# Interface replacements in a lipoprotein minibinder

Target, a lipoprotein: MRNFLIILSILLSSCNPLAKNEKENFKDMALKNLTYSHMDGMSGDIFKFNLETTDDLKNFYQNGNYKYSHFKCDNIKNYLIVGAISVEGEKLKNGKYTLSGYFKVCEDESMNVCIAKNQLEKLLTSNMSCRVVFGGLLQSSKVVVDSILVSKEAIRKSNFQ

Starting minibinder: QFFFPYNEIYKFFKKELDKSLKKLSYEEALKKVLKKVKKEFKLSEKELRRIYNFLVVLYYVEN

Every structure and every effect on binding described here is a computed prediction, not a measurement.

## Helices 1 and 3

V57I alters binder helix 3 in a starting design that cannot be reliably placed on the target. It scores above the start and becomes the baseline. Ile57 lies against target Met42, Ile46 and Tyr102, and its extra carbon probably helps fill this hydrophobic patch.

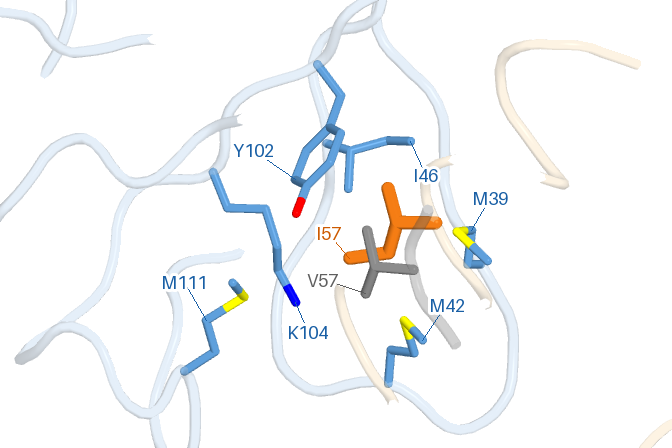
V57I, with the old side chain gray, the new one orange, and target residues including Met42, Ile46 and Tyr102 blue. Throughout, dashed lines are the polar contacts of just the one model drawn; the text counts only contacts that most of the models share.

E62F replaces a helix 3 glutamate that hydrogen-bonds to target Ser86 and touches Ser100. The predicted effect is negative, and the baseline stands. The design has no dependable binding position, so contacts cannot explain the loss.

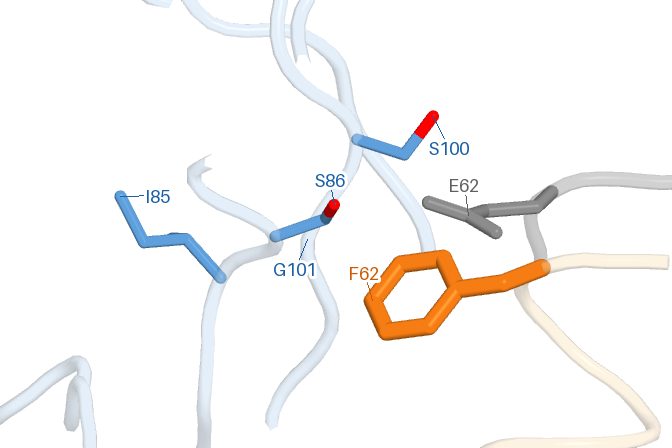
E62F beside target Ser86 and Ser100.

N7D+F54H+L58F+E62F combines that replacement with three others. In helix 1, Asn7 hydrogen-bonds to target Tyr61 and Ser69; in helix 3, Phe54 touches target Ala84 and Met111, and Leu58 touches target Ser86 and Tyr102. Predicted binding is stronger, and all four are kept.

The binder shifts. Asp7 bonds to target Tyr61 and pairs backbones with Lys67, while His54 bonds to the backbone of target Glu109. Phe58 meets target Ala84 and Tyr102, and Phe62 covers target Ile85, Ser86, Ser100, Gly101 and Tyr102. The accompanying changes may let this ring settle, but none can be credited alone.

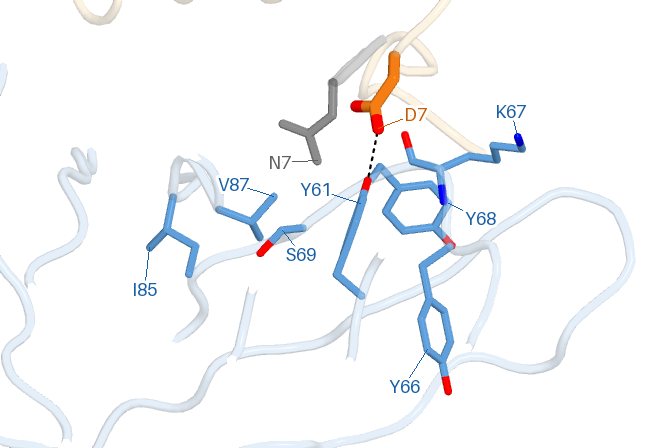
N7D beside target Tyr61, Lys67 and Ser69.

V61L enlarges a helix 3 valine resting against target Lys48 and Tyr102. The design scores far below the baseline. Leucine keeps those neighbors, but the binder moves and its Asp7 loses the bond to target Tyr61, suggesting little room for extra bulk.

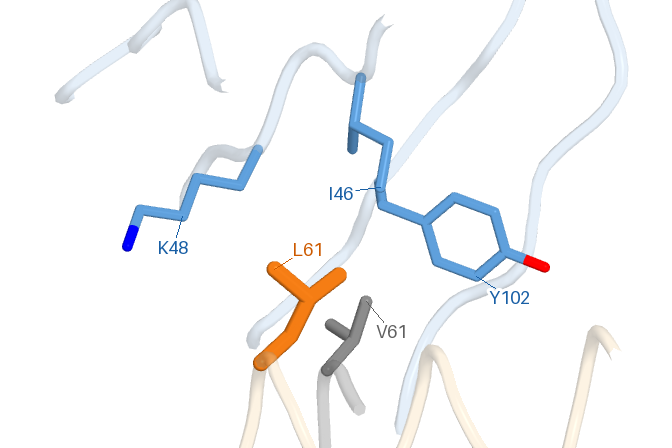
V61L beside target Lys48 and Tyr102.

F4Y+Y6F+N53K+F62K changes Phe62 and three other contact residues. Phe4, in the N-terminal loop, touches target Tyr68 and His70; Tyr6, in helix 1, touches target Lys67, Tyr68 and Leu137; and Asn53, in helix 3, bonds to target Ser110, Met111 and Asn112. The design is inferior by the score. Tyr4 disengages, Phe6 pairs backbones with target Lys67, and Lys53 keeps most of its predecessor's contacts. Lys62 reaches only target Ser86, so lost aromatic packing may contribute.

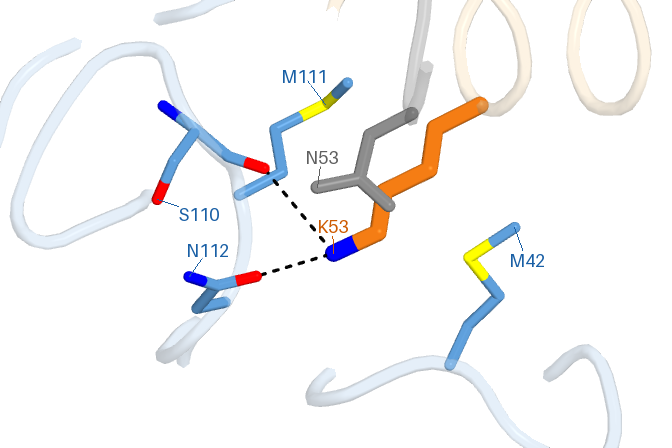
N53K beside target Met42, Ser110, Met111 and Asn112.

F62E alone removes the ring lying across target Ser86 and Ser100 to Tyr102. Predicted binding is much weaker. Glu62 retains only a hydrogen bond to target Ser86, which in this background apparently cannot substitute for broad packing.

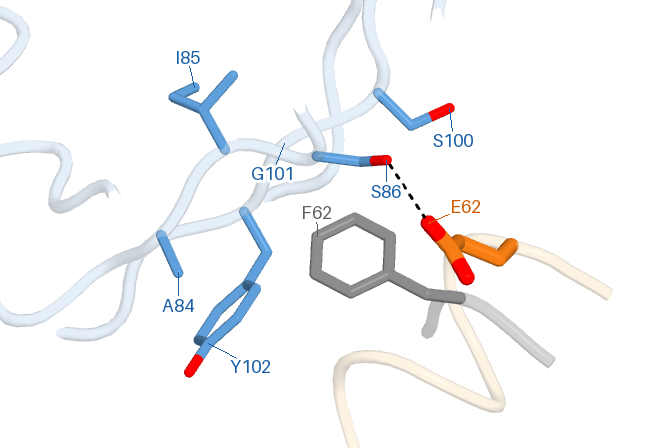
F62E beside target Ser86, Gly101 and Tyr102.

## The entry to helix 1

F4K puts lysine in place of the loop phenylalanine touching target Tyr68 and His70. The predicted effect is strongly negative, and the binder can no longer be placed reliably. Losing the ring or adding positive charge near target Lys67 could be responsible.

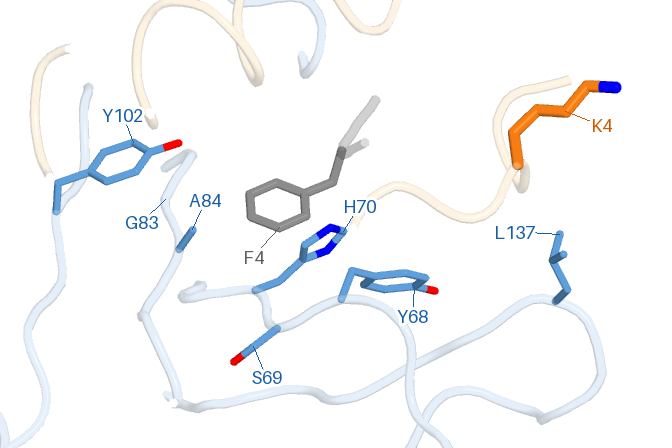
F4K overlaid on the earlier pose, with target Tyr68 and His70.

Y6F removes the hydroxyl from the tyrosine against target Lys67, Tyr68 and Leu137. This design is superior by the score and becomes the baseline. Phe6 forms a backbone hydrogen bond with target Lys67, and binder Pro5 gains target Leu137, although Phe4 loses its packing. The smaller side chain may ease backbone pairing.

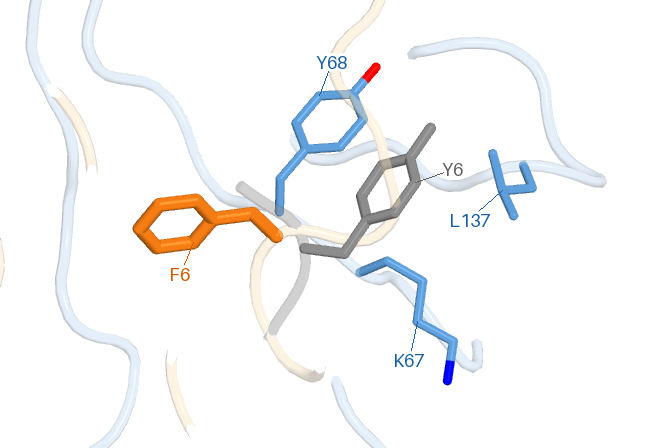
Y6F beside target Lys67, Tyr68 and Leu137.

## The loops and the interface rim

L43R changes a residue in the loop before helix 3 that has no lasting target contact. The score is essentially unchanged, and leucine stays. Arginine also fails to engage the target, which probably explains the indifference.

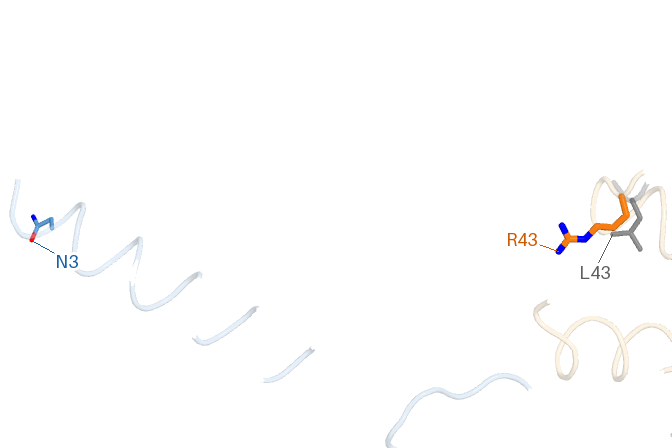
L43R with target Asn3.

F2R+E8L+S44F+V56A replaces two unengaged loop residues, Phe2 and Ser44, along with Glu8, which forms a salt bridge to target Lys67, and Val56, which touches target Met42. It scores far below the baseline. Leu8 and Phe44 make no stable contact, while Arg2 and Ala56 only graze target Leu137 and Met42, respectively. The binder shifts and loses the backbone bond from its Asp7. The missing salt bridge and reduced packing are plausible causes, though neither is isolated.

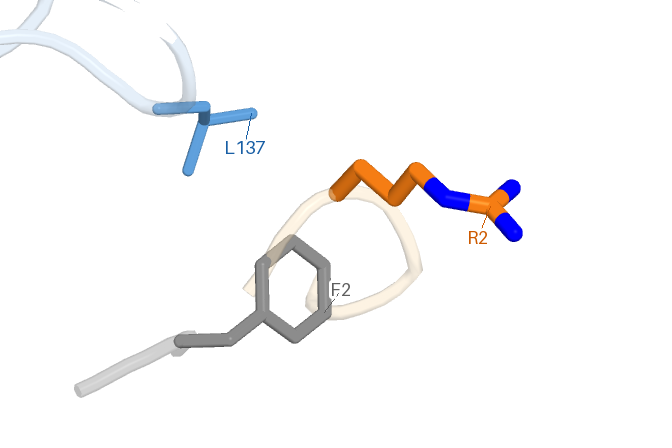
F2R near target Leu137, with the old binder overlaid on the new pose.

## Position 62 and the wider binding face

F3S+D7N+N53I+F62E alters Phe3, which brushes target Tyr68 and Leu137, together with the hydrogen-bonding Asp7 and Asn53 and the broadly packed Phe62. Predicted binding is much weaker. In a shifted complex, Ser3 meets target Tyr68, but Asn7 lacks the backbone bond to target Lys67, Ile53 keeps only target Met111, and Glu62 only target Ser86. Several losses probably add up.

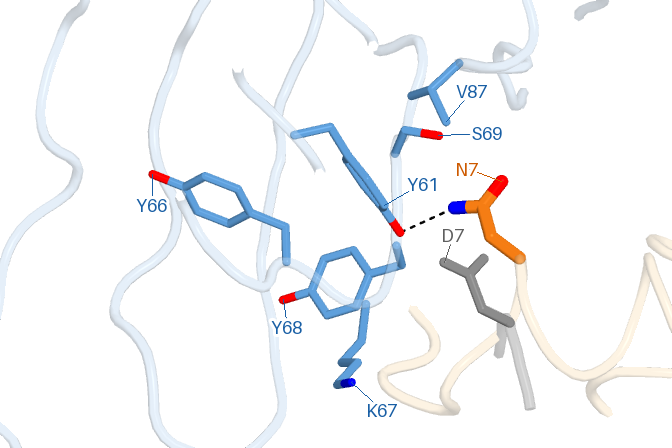
D7N beside target Tyr61 and Lys67.

F41Y+L43K+E47S+F62L changes three binder residues without steady contacts, plus the ring on target Ser86 and Ser100 to Tyr102. The design is far inferior by the score. The first three remain unengaged, and Leu62 touches only target Ser86. Hydrophobicity alone seems insufficient here, although the other replacements could also disturb the binder's fold.

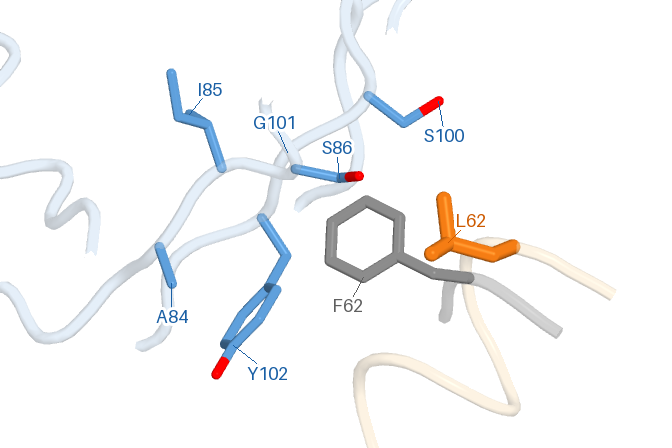
F62L beside target Ser86, Ser100 and Tyr102.

F62E removes the same ring by itself, now in the baseline carrying Phe6. The predicted effect is again strongly negative. Glu62 contacts only target Ser86, and new contacts from binder Phe58 and Tyr60 do not compensate, supporting a preference for a broad, flat side chain.

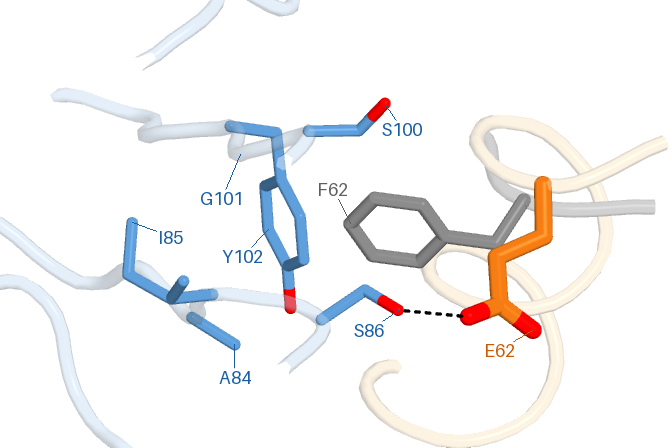
F62E beside target Ile85, Ser86 and Ser100.

## The N-terminal loop and accompanying helix positions

F3P replaces the loop phenylalanine that brushes target Tyr68 and Leu137. It scores above the baseline and is carried forward. Pro3 only grazes target Leu137, but binder Phe2 gains target His70. Proline may restrict the loop in a way that positions its neighbor.

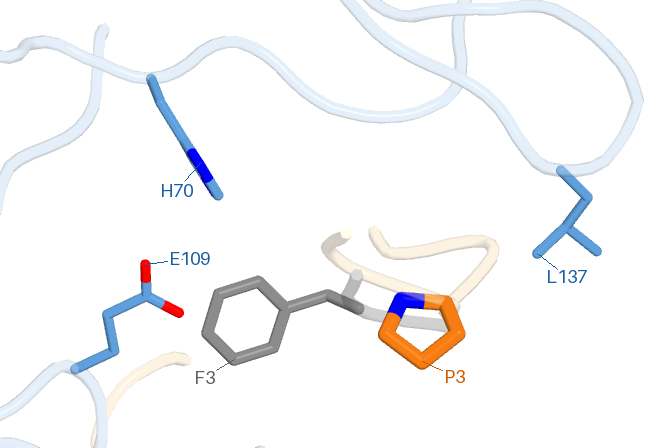
F3P with target His70, Glu109 and Leu137.

In F2W+F4Y+R50E+Y52K, the outgoing Phe2 lies against target Tyr68 and His70, Phe4 lightly touches target Lys67, Tyr68 and Leu137, and helix 3 residues Arg50 and Tyr52 lack steady contacts. The predicted effect is positive, and all four enter the baseline. Trp2 keeps the packing and adds a backbone hydrogen bond to target Tyr68, while binder Gln1 bonds to the backbone of target Ser141. Tyr4 and Glu50 make marginal contact and Lys52 none. The larger ring at position 2 is a plausible contributor, but it is not tested alone.

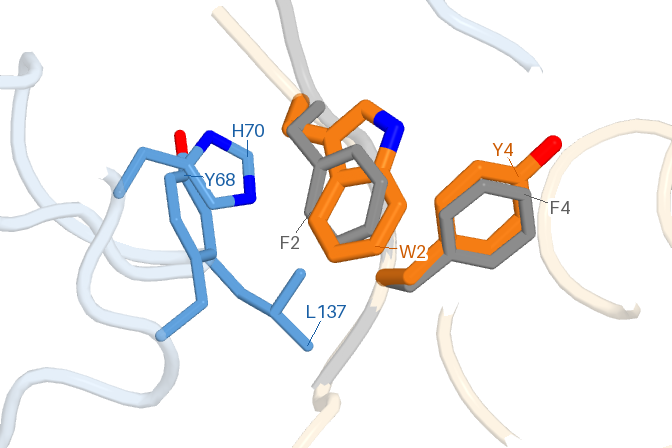
F2W+F4Y beside target Tyr68, His70 and Leu137.

Y4I+D7S+H54F+F62L replaces the lightly engaged Tyr4, the packed Phe62, and Asp7 and His54, which bond to target Tyr61 and Glu109, respectively. Predicted binding is much weaker. No reliable complex emerges, so the combined loss of polar anchors and aromatic packing is only a possible explanation.

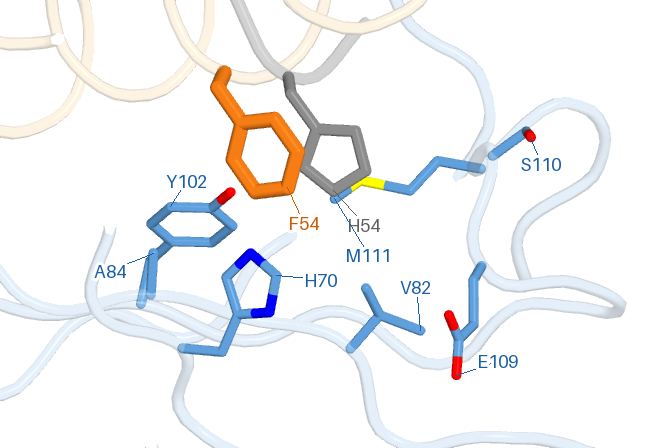
H54F with target Ala84, Glu109 and Met111.

## The edges of helix 3

E50Q neutralizes a glutamate that grazes target Ser110. The design scores about level with the baseline and is not kept. Gln50 makes the same faint contact, suggesting that the charge matters little.

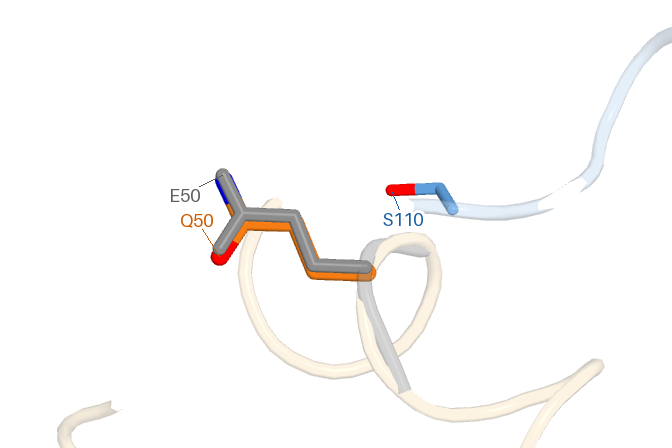
E50Q near target Ser110.

E50N places a shorter amide at the same site beside target Ser110. The predicted effect is neutral, and Glu50 remains. Asn50 also just brushes the serine, so length seems unimportant among these polar residues.

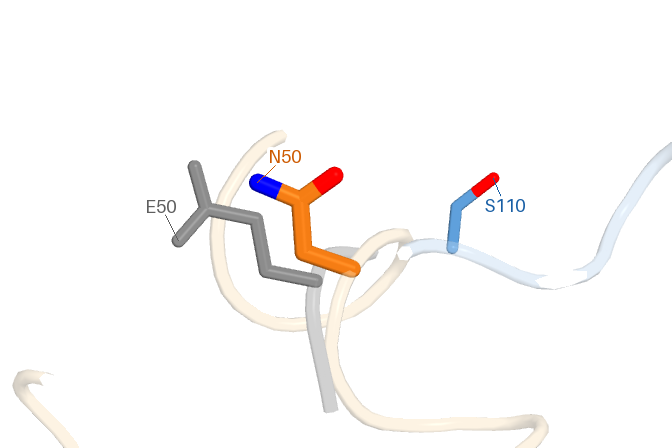
E50N near target Ser110.

Y60L replaces a tyrosine resting on target Met39. Predicted binding is about the same, and tyrosine is retained. Leu60 preserves the contact, which apparently needs nonpolar surface but no ring.

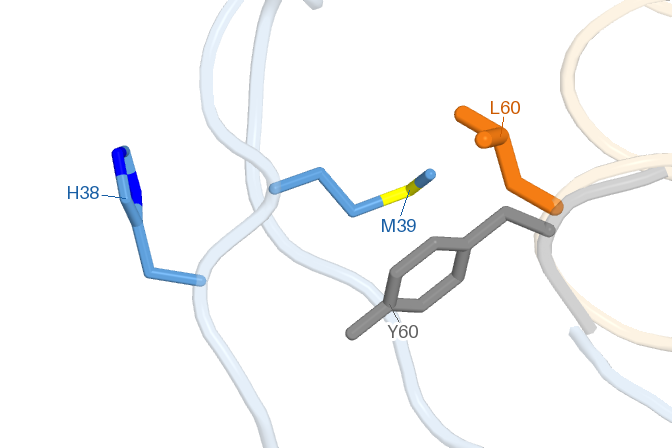
Y60L beside target His38 and Met39.

## The interface as a whole

The best design is the baseline established by F2W+F4Y+R50E+Y52K. It scores far above the start and has a confidently predicted interface.

Its sequence: QWPYPFDEIYKFFKKELDKSLKKLSYEEALKKVLKKVKKEFKLSEKELREIKNHLVIFYYVFN

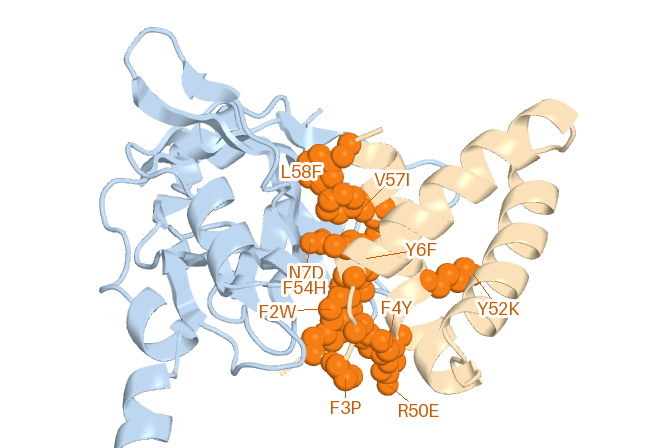
The final complex, with the target pale blue, the binder pale orange, and side chains that differ from the start as orange spheres.

The predictions favor a hydrophobic face on binder helix 3: Ile57 against target Met42 and Tyr102, a compact Val61 beside target Lys48, and Phe62 across target Ser86 and Ser100 to Tyr102. The advantage of Phe62 appears only in designs that also carry Asp7, His54 and Phe58. Beside this face, the polar Asn53 and His54 bond to the target backbone from Glu109 to Met111.

At the binder's other end, the favored arrangement has Trp2 on target Tyr68 and His70, proline at position 3 and phenylalanine at 6, with acidic Asp7 and Glu8 engaging target Tyr61 and Lys67. Binder positions 43, 50 and 60 tolerate the single replacements tried. The predictions disfavor lysine at 4, leucine at 61 and, once its supporting residues are present, giving up the ring at 62.